Student: The target is a DUF721 domain-containing protein from an Acidobacteriota bacterium.

Target sequence: MESISRIVFRMYRGTDRHGPWLVACLEGAWPKLLGEKIAAVCAPVDWRDRTLAIEIRDDAWTDTLQSMRGELLERIRRATGDEVLRLRFQPRAPSSR

Starting binder: SEAQRREIRRLFRELQRLLRELVEGPKADPARVRRTVAAVMAIIVKYEDDPDLQRRIDALREAIRLVERAIAAQ

Predicted structure:
């Protein structure tokens, strides 16, 4: 039986809304998928061509997140029904204050 | 628990209403839609595997499949 979350992840597949929709869905699912600690130090920010960009929100966690890349990808890949096949970590964007 | 089931029924009813709005009314503020979708997904992933709620989950799944078909038919 297909999970409800899987159906929601793909709801706009094939349209130009798919990427922003998928990112918003992942924002909501983030703590459940990755656990509270990991979810507090990174965030999904963009999706293109089945690559999910993840912003690192705490630079002290950079090495740890990179070392977990394969495990994180497998959780996200399975949850999204292969709509995410690759992860790209990126640093926190500079403040625009 | 009965209190938990009442909460889940209420939340799922609101989820159904929201999904119908997304199919029928595309003029919502994109930022509000993003926040709403994130909140909806947080609820779904929290409860969709709960064995005590399986009957409600099955009903919601069918409703969401109908919304998916309606969006695809647009």
């Amino acid at each position: 039986m297909e999970s409800i979350s899987r159906i929601v992840f793909r709801m706009y597949r094939g349209t130009d809304r798919h990427g922003p929709w998928l990112v918003a869905c992942l924002e909501g699912a983030w703590p459940k998928l990755l656990g509270e600690k990991i979810a507090a130090v990174c965030a999904p920010v963009d999706w293109r061509d089945r690559t999910l960009a993840i912003e690192i929100r705490d630079d002290a966690w950079t090495d740890t997140l990179q070392s977990m890349r394969g495990e994180l990808l497998e959780r996200i890949r399975r949850a999204t029904g292969d709509e995410v096949l690759r992860l790209r970590f990126q640093p926190r964007a500079p403040s625009s204050r | 628990s009965e209190a938990q089931r009442r909460e889940i029924r209420r939340l799922f009813r609101e989820l159904q209403r929201l999904l119908r709005e997304l199919v029928e009314g595309p003029k919502a503020d994109p930022a509000r839609v993003r926040r709403t979708v994130a909140a909806v997904m947080a609820i779904i992933v929290k409860y969709e595997d709960d064995p005590d709620l399986q009957r409600r989950i099955d009903a919601l799944r069918e409703a969401i499949r109908l919304v998916e078909r309606a969006i695809a038919a647009q």

Tutor: All structures and outcomes here are computed rather than measured, with changes in binding reflecting how a model rates each variant's predicted interface.

Student: The first round changes the binder's alanine 31 to glutamate and valine 37 to isoleucine. What happens?

Tutor: The variant ranks about level with the starting design, which remains the incumbent. Position 31 makes no lasting target contact either way. Ile37, on the binder's second helix, rests against the target's Trp21, Ala24 and Cys25 just as valine does, so this hydrophobic patch seems to accept an extra carbon without rewarding it.

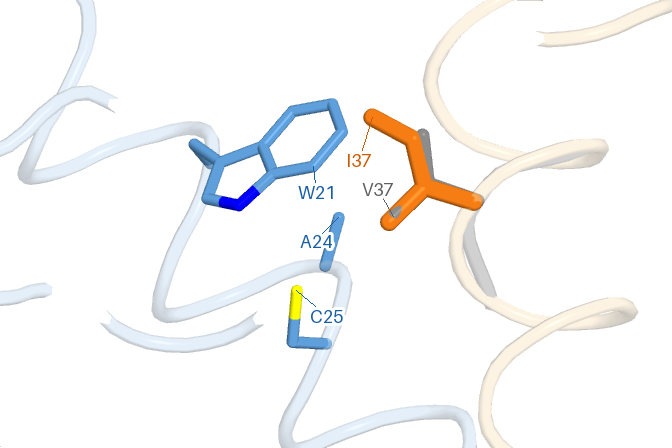
Valine 37 to isoleucine beside target Trp21, Ala24 and Cys25, with the old side chain gray, the new one orange and target residues blue. Dashes in these pictures mark polar contacts in a single prediction; only those that persist from model to model count as bonds in the text.

Student: What about methionine 41 to arginine, with glutamate 68 to proline?

Tutor: That ranks far lower, with no reliable placement of the binder. In the incumbent, Met41 nestles among the target's Ser5, Val8, Phe9, Cys25, Gly28 and Ala29, a mostly nonpolar setting for a charge. Glu68 touches target Ile7 and forms a salt bridge with Arg10; proline cannot make that bridge and may distort the third helix. Either substitution could be responsible.

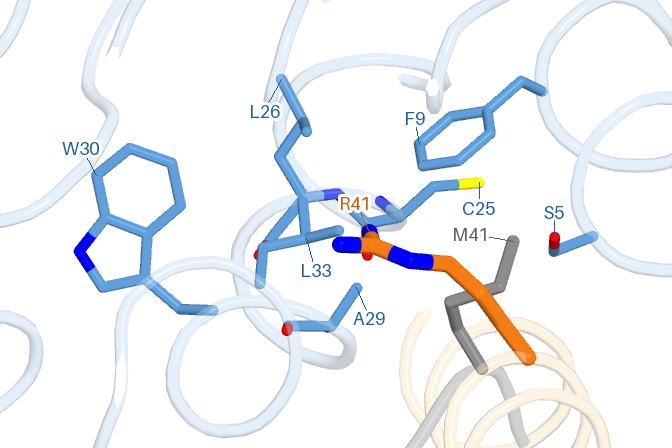
Methionine 41 to arginine, laid onto the earlier pose, near target Ser5, Phe9, Cys25 and Ala29.

Student: And valine 45 to aspartate, plus arginine 61 to valine?

Tutor: Again the ranking is far lower and the pose uncertain. Val45 normally lies against the target's Ala29 and Lys32, where aspartate would replace a hydrophobic surface with a charge. Arg61 reaches target Met1 and Ile4 and hydrogen-bonds to the Glu2 backbone, which valine's side chain cannot do. Their effects can't be separated.

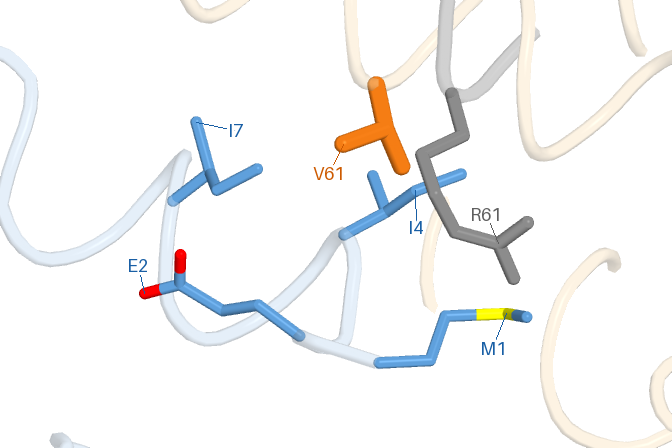
Arginine 61 to valine, with target Met1, Glu2, Ile4 and Ile7.

Student: Suppose alanine 42 goes to leucine and isoleucine 57 to tryptophan?

Tutor: The pair ranks lower. Position 42 still meets the target's Gly28, and position 57 still meets its Ile4. Both side chains grow without finding new partners. Crowding is possible, but the contacts alone don't explain the drop.

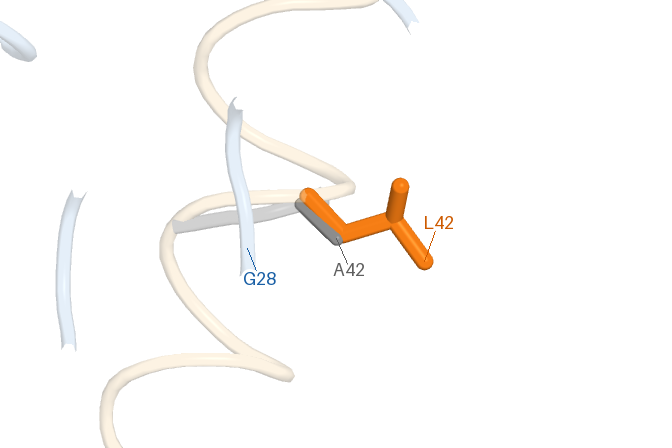
Alanine 42 to leucine opposite target Gly28.

Student: Next comes glutamate 48 to lysine, with leucine 60 to asparagine.

Tutor: This ranks far lower, and the model cannot settle on a pose. Glu48, in a binder loop, hydrogen-bonds to the target's Ser5 and to the backbone of Ile4 and Ser5. An acid suits the exposed amide groups at the start of a helix, whereas lysine cannot accept their hydrogen bonds. Asparagine also makes the contact between position 60 and target Ile4 polar, so both may hurt.

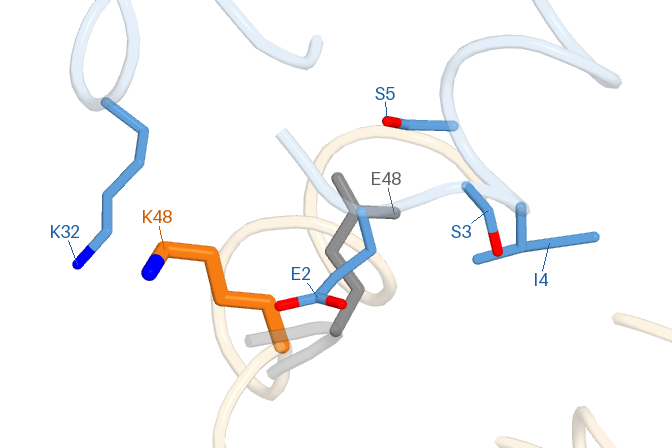
Glutamate 48 to lysine near target Glu2, Ser3, Ile4, Ser5 and Lys32.

Student: How do phenylalanine 12 to leucine and alanine 38 to arginine fare?

Tutor: They rank higher, and both carry forward in a new incumbent. Ala38 only grazes the target's Ala24, Glu27 and Gly28, while Arg38 lies along Glu27 and Gly28 and makes a salt bridge with Glu27. That charge pairing is a plausible reason. Position 12 has no consistent target contact before or after, though it could contribute indirectly.

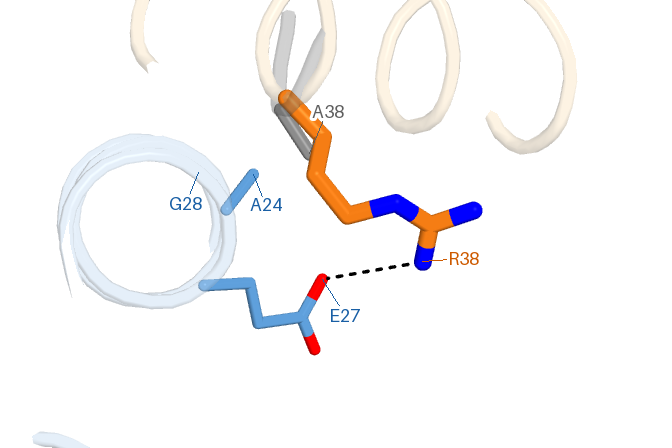
Alanine 38 to arginine beside target Ala24, Glu27 and Gly28.

Student: Now valine 37 to alanine, together with glutamate 48 to arginine?

Tutor: The variant ranks far lower than the new incumbent, without a dependable pose. Alanine would withdraw much of the surface covering the target's Trp21, Ala24 and Cys25. Arginine, like lysine, cannot replace the acid's hydrogen bonds to target Ile4 and Ser5.

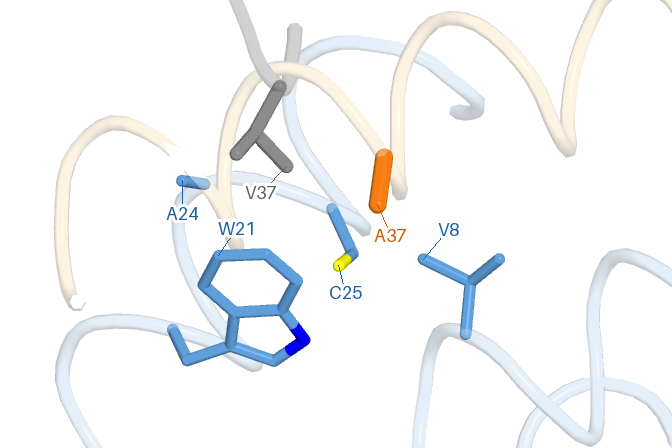
Valine 37 to alanine, laid onto the earlier pose, with target Val8, Trp21, Ala24 and Cys25.

Student: What follows from leucine 22 to arginine and arginine 34 to glutamine?

Tutor: A far lower ranking. On the binder's first helix, Leu22 contacts the target's Tyr12 and Trp21; arginine leaves both and sits against target Arg17, positive beside positive. Gln34 still touches target Ala24 but loses the salt bridge with Glu27. Binder Arg65 also ends up near target Arg10. Lost packing and poorer charge matching probably combine.

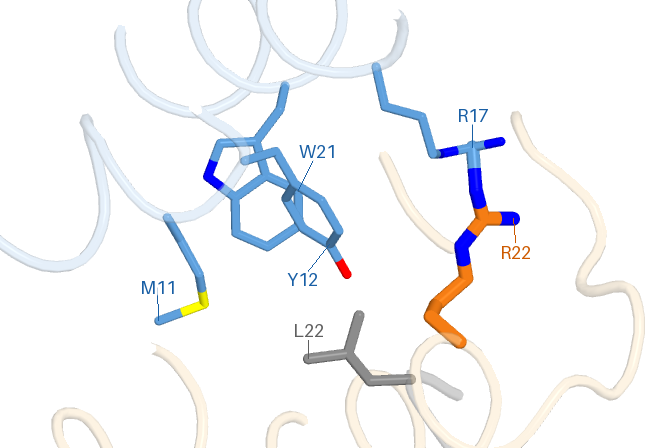
Leucine 22 to arginine among target Met11, Tyr12, Arg17 and Trp21.

Student: Take glutamate 48 to aspartate and arginine 56 to isoleucine.

Tutor: Together they rank lower, although the contacts don't show why. Asp48 keeps the hydrogen bonds to the target's Ile4 and Ser5 and adds one to Ser3, while binder Arg38 picks up target Ala24. Position 56 stays out of the interface. The shorter acid may fit less comfortably, or isoleucine may affect the binder's own helix.

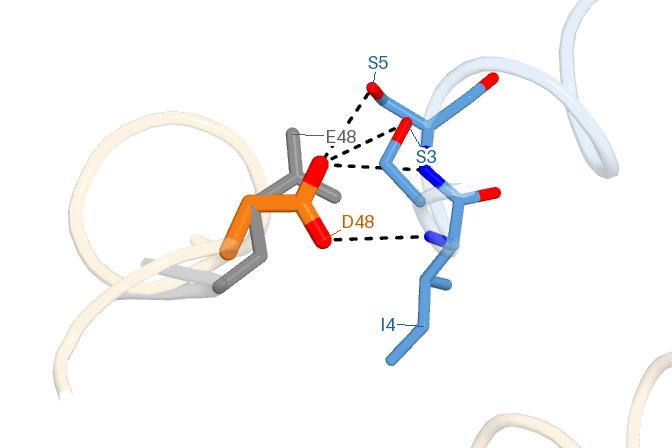
Glutamate 48 to aspartate with target Ser3, Ile4 and Ser5.

Student: And valine 45 to serine, with leucine 60 to phenylalanine?

Tutor: Those rank far lower. Ser45 still meets the target's Ala29 and Lys32, but offers less nonpolar surface, and Phe60 loses leucine's faint contact with target Ile4. Elsewhere, binder Leu18 leaves target Trp21, Arg38 leaves Gly28, and Glu48 loses its bond to the Ile4 backbone. Binder Arg65 again nears target Arg10. The fit seems to loosen widely.

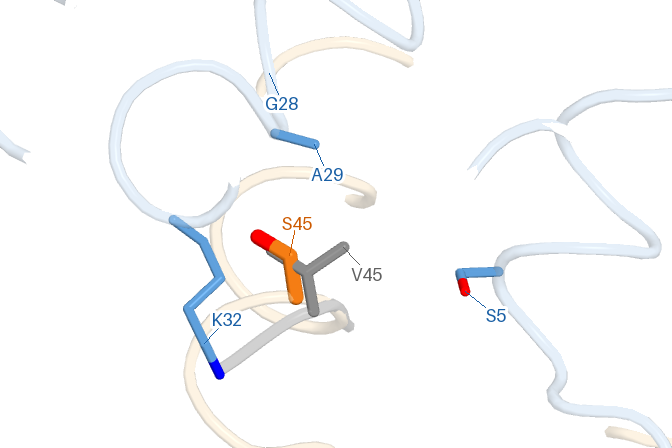
Valine 45 to serine near target Ser5, Gly28, Ala29 and Lys32.

Student: What if arginine 34 becomes tryptophan and arginine 38 becomes tyrosine?

Tutor: The design ranks far lower, and its position on the target is uncertain. Both arginines form salt bridges with the target's Glu27 in the incumbent. Bulky, uncharged rings can replace neither, which suggests that this edge of the site favors positive charge.

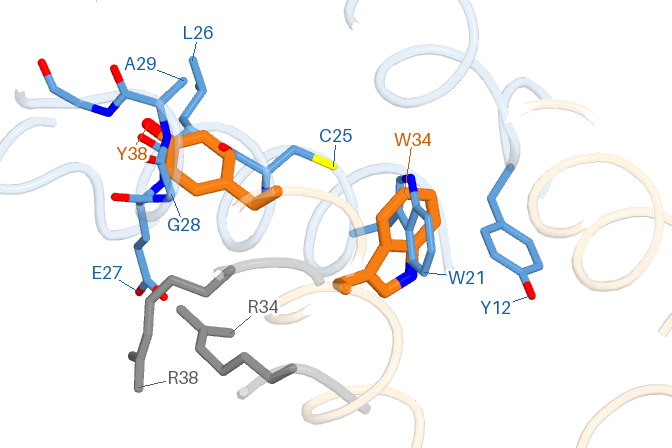
Arginine 38 to tyrosine and arginine 34 to tryptophan, laid onto the earlier pose, with target residues including Trp21, Glu27 and Gly28.

Student: Then there is arginine 20 to lysine, with aspartate 50 to serine.

Tutor: This ranks higher and becomes the incumbent, keeping both substitutions. Lys20 touches the target's Met11, where arginine had no regular partner; position 50, in a loop, stays clear of the target. The pose shifts, bringing binder Gln16 and Leu19 onto Met11 and Leu12 onto target Ile7. In exchange, binder Leu18, Leu22 and Arg61 leave target Trp21, Tyr12 and Met1, respectively. The first helix's new seating may explain the gain, but neither substitution can be credited alone.

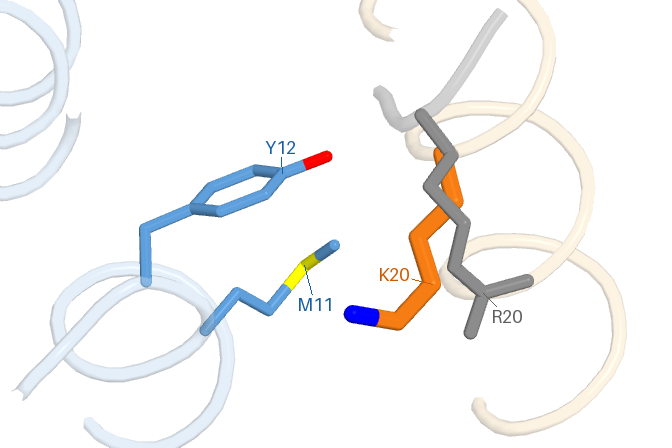
Arginine 20 to lysine near target Met11 and Tyr12, with the old binder laid onto the new pose.

Student: How about glutamate 24 to phenylalanine and leucine 60 to methionine?

Tutor: They rank far lower. Glu24 lies against the target's Tyr12 and hydrogen-bonds to it, while phenylalanine finds no stable contact. Met60 keeps leucine's contact with target Ile4. The pose moves again: binder Leu12, Gln16 and Leu19 lose their hold on target Ile7 and Met11, while binder Leu22 meets target Trp21 and Arg61 returns to Met1 and Glu2. Glu24 may help secure the first helix.

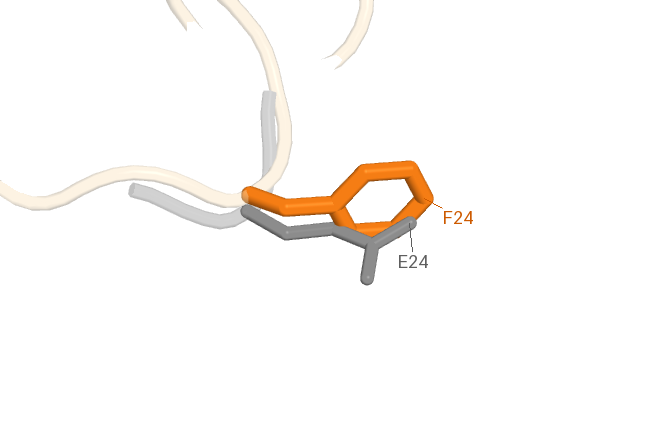
Glutamate 24 to phenylalanine, with the old binder laid onto the new pose and no target residue close enough to draw.

Student: What about leucine 12 to phenylalanine, alongside glutamate 48 to histidine?

Tutor: It ranks far lower, with no trustworthy pose. Leu12 now contacts the target's Ile4 and Ile7, where a ring might crowd it, although the starting design accommodates Phe12. Histidine removes the acid that bonds to target Ser3 and Ser5. Every variant replacing Glu48 ranks lower, but always with a second substitution.

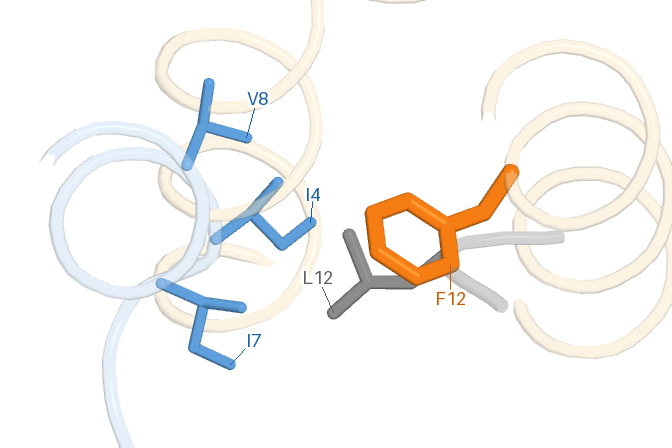
Leucine 12 to phenylalanine, laid onto the earlier pose, with target Ile4, Ile7 and Val8.

Student: And lysine 20 to arginine, with leucine 53 to proline?

Tutor: The ranking is essentially unchanged, so the incumbent stays. Arg20 touches the target's Met11 as lysine does, suggesting that either long side chain can serve. Position 53 makes no sustained target contact, and proline seems tolerated there, early in the third helix.

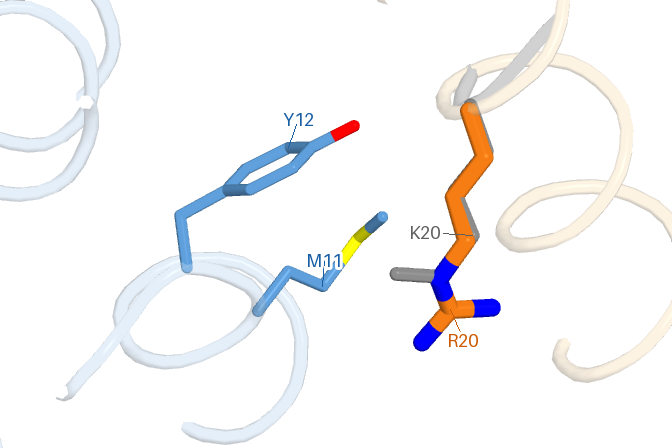
Lysine 20 to arginine beside target Met11 and Tyr12.

Student: What comes of leucine 19 to lysine and glutamate 24 to phenylalanine?

Tutor: That combination ranks far lower. Leu19 spans the target's hydrophobic Met11 and Trp21, and charged lysine holds neither. Phe24 again gives up the bond to target Tyr12, and binder Lys20 slips off Met11. Since Phe24 also appears in another large drop, Lys19 cannot take all the blame.

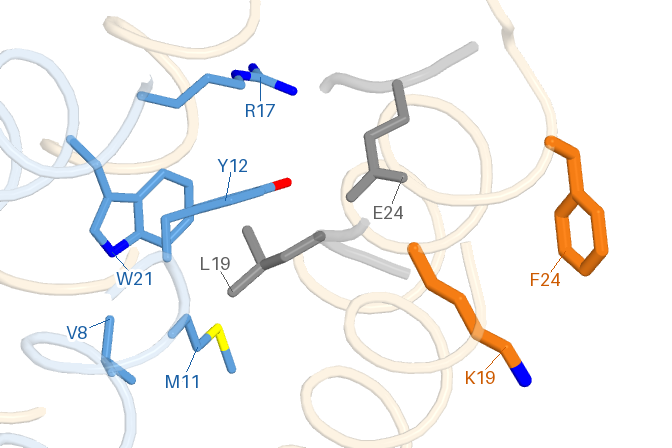
Leucine 19 to lysine and glutamate 24 to phenylalanine, with target Val8, Met11, Tyr12, Arg17 and Trp21.

Student: How does lysine 20 to arginine do with valine 45 to isoleucine?

Tutor: It ranks about even, leaving the incumbent in place. Arg20 retains the target's Met11, and Ile45 extends from Ala29 and Lys32 to target Leu33. Binder Arg5 also reaches target Met1, and binder Ile44 reaches target Val8. These extra contacts bring no clear predicted benefit.

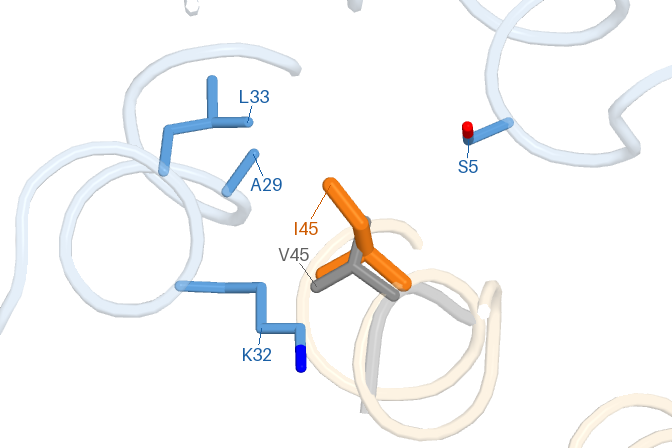
Valine 45 to isoleucine among target Ser5, Ala29, Lys32 and Leu33.

Student: Which design is best overall?

Tutor: The one combining phenylalanine 12 to leucine, arginine 20 to lysine, alanine 38 to arginine and aspartate 50 to serine. It ranks far higher than the start, with a confidently predicted interface.

Final binder: SEAQRREIRRLLRELQRLLKELVEGPKADPARVRRTVRAVMAIIVKYEDSPDLQRRIDALREAIRLVERAIAAQ

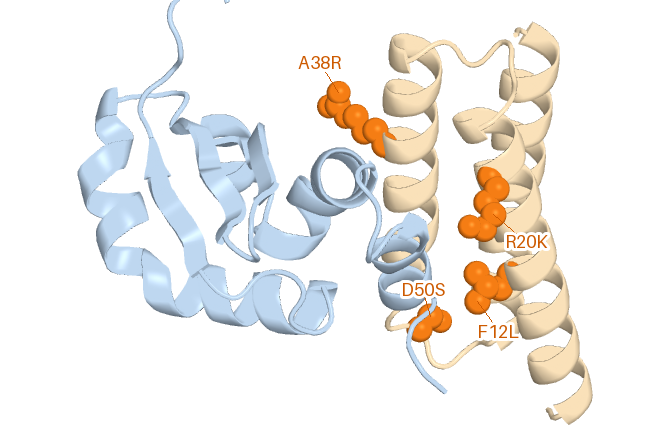
The final complex, with the target pale blue, the binder pale orange and side chains that differ from the start as orange spheres.

Student: So what does this target want from a binder?

Tutor: The predictions favor a hydrophobic center flanked by matched polar groups, though paired substitutions leave individual contributions uncertain. On the binder's second helix, that means Met41 against target Val8, Phe9 and Cys25, valine or isoleucine at 37 and 45, and a small Ala42 facing target Gly28. On the first, Leu12 covers target Ile4 and Ile7, Leu19 spans Met11 and Trp21, and lysine or arginine at 20 meets Met11. Binder Ile8, Ile44 and Leu60 also surround target Ile4.

Around that center, they favor binder Glu48 by target Ser3 and Ser5, Glu24 by Tyr12, and arginines at 34 and 38 by Glu27. They disfavor charged or smaller side chains at the hydrophobic contacts, rings in place of those polar partners, positive charge at 48 or near target Arg17, and added bulk that finds nothing new to touch.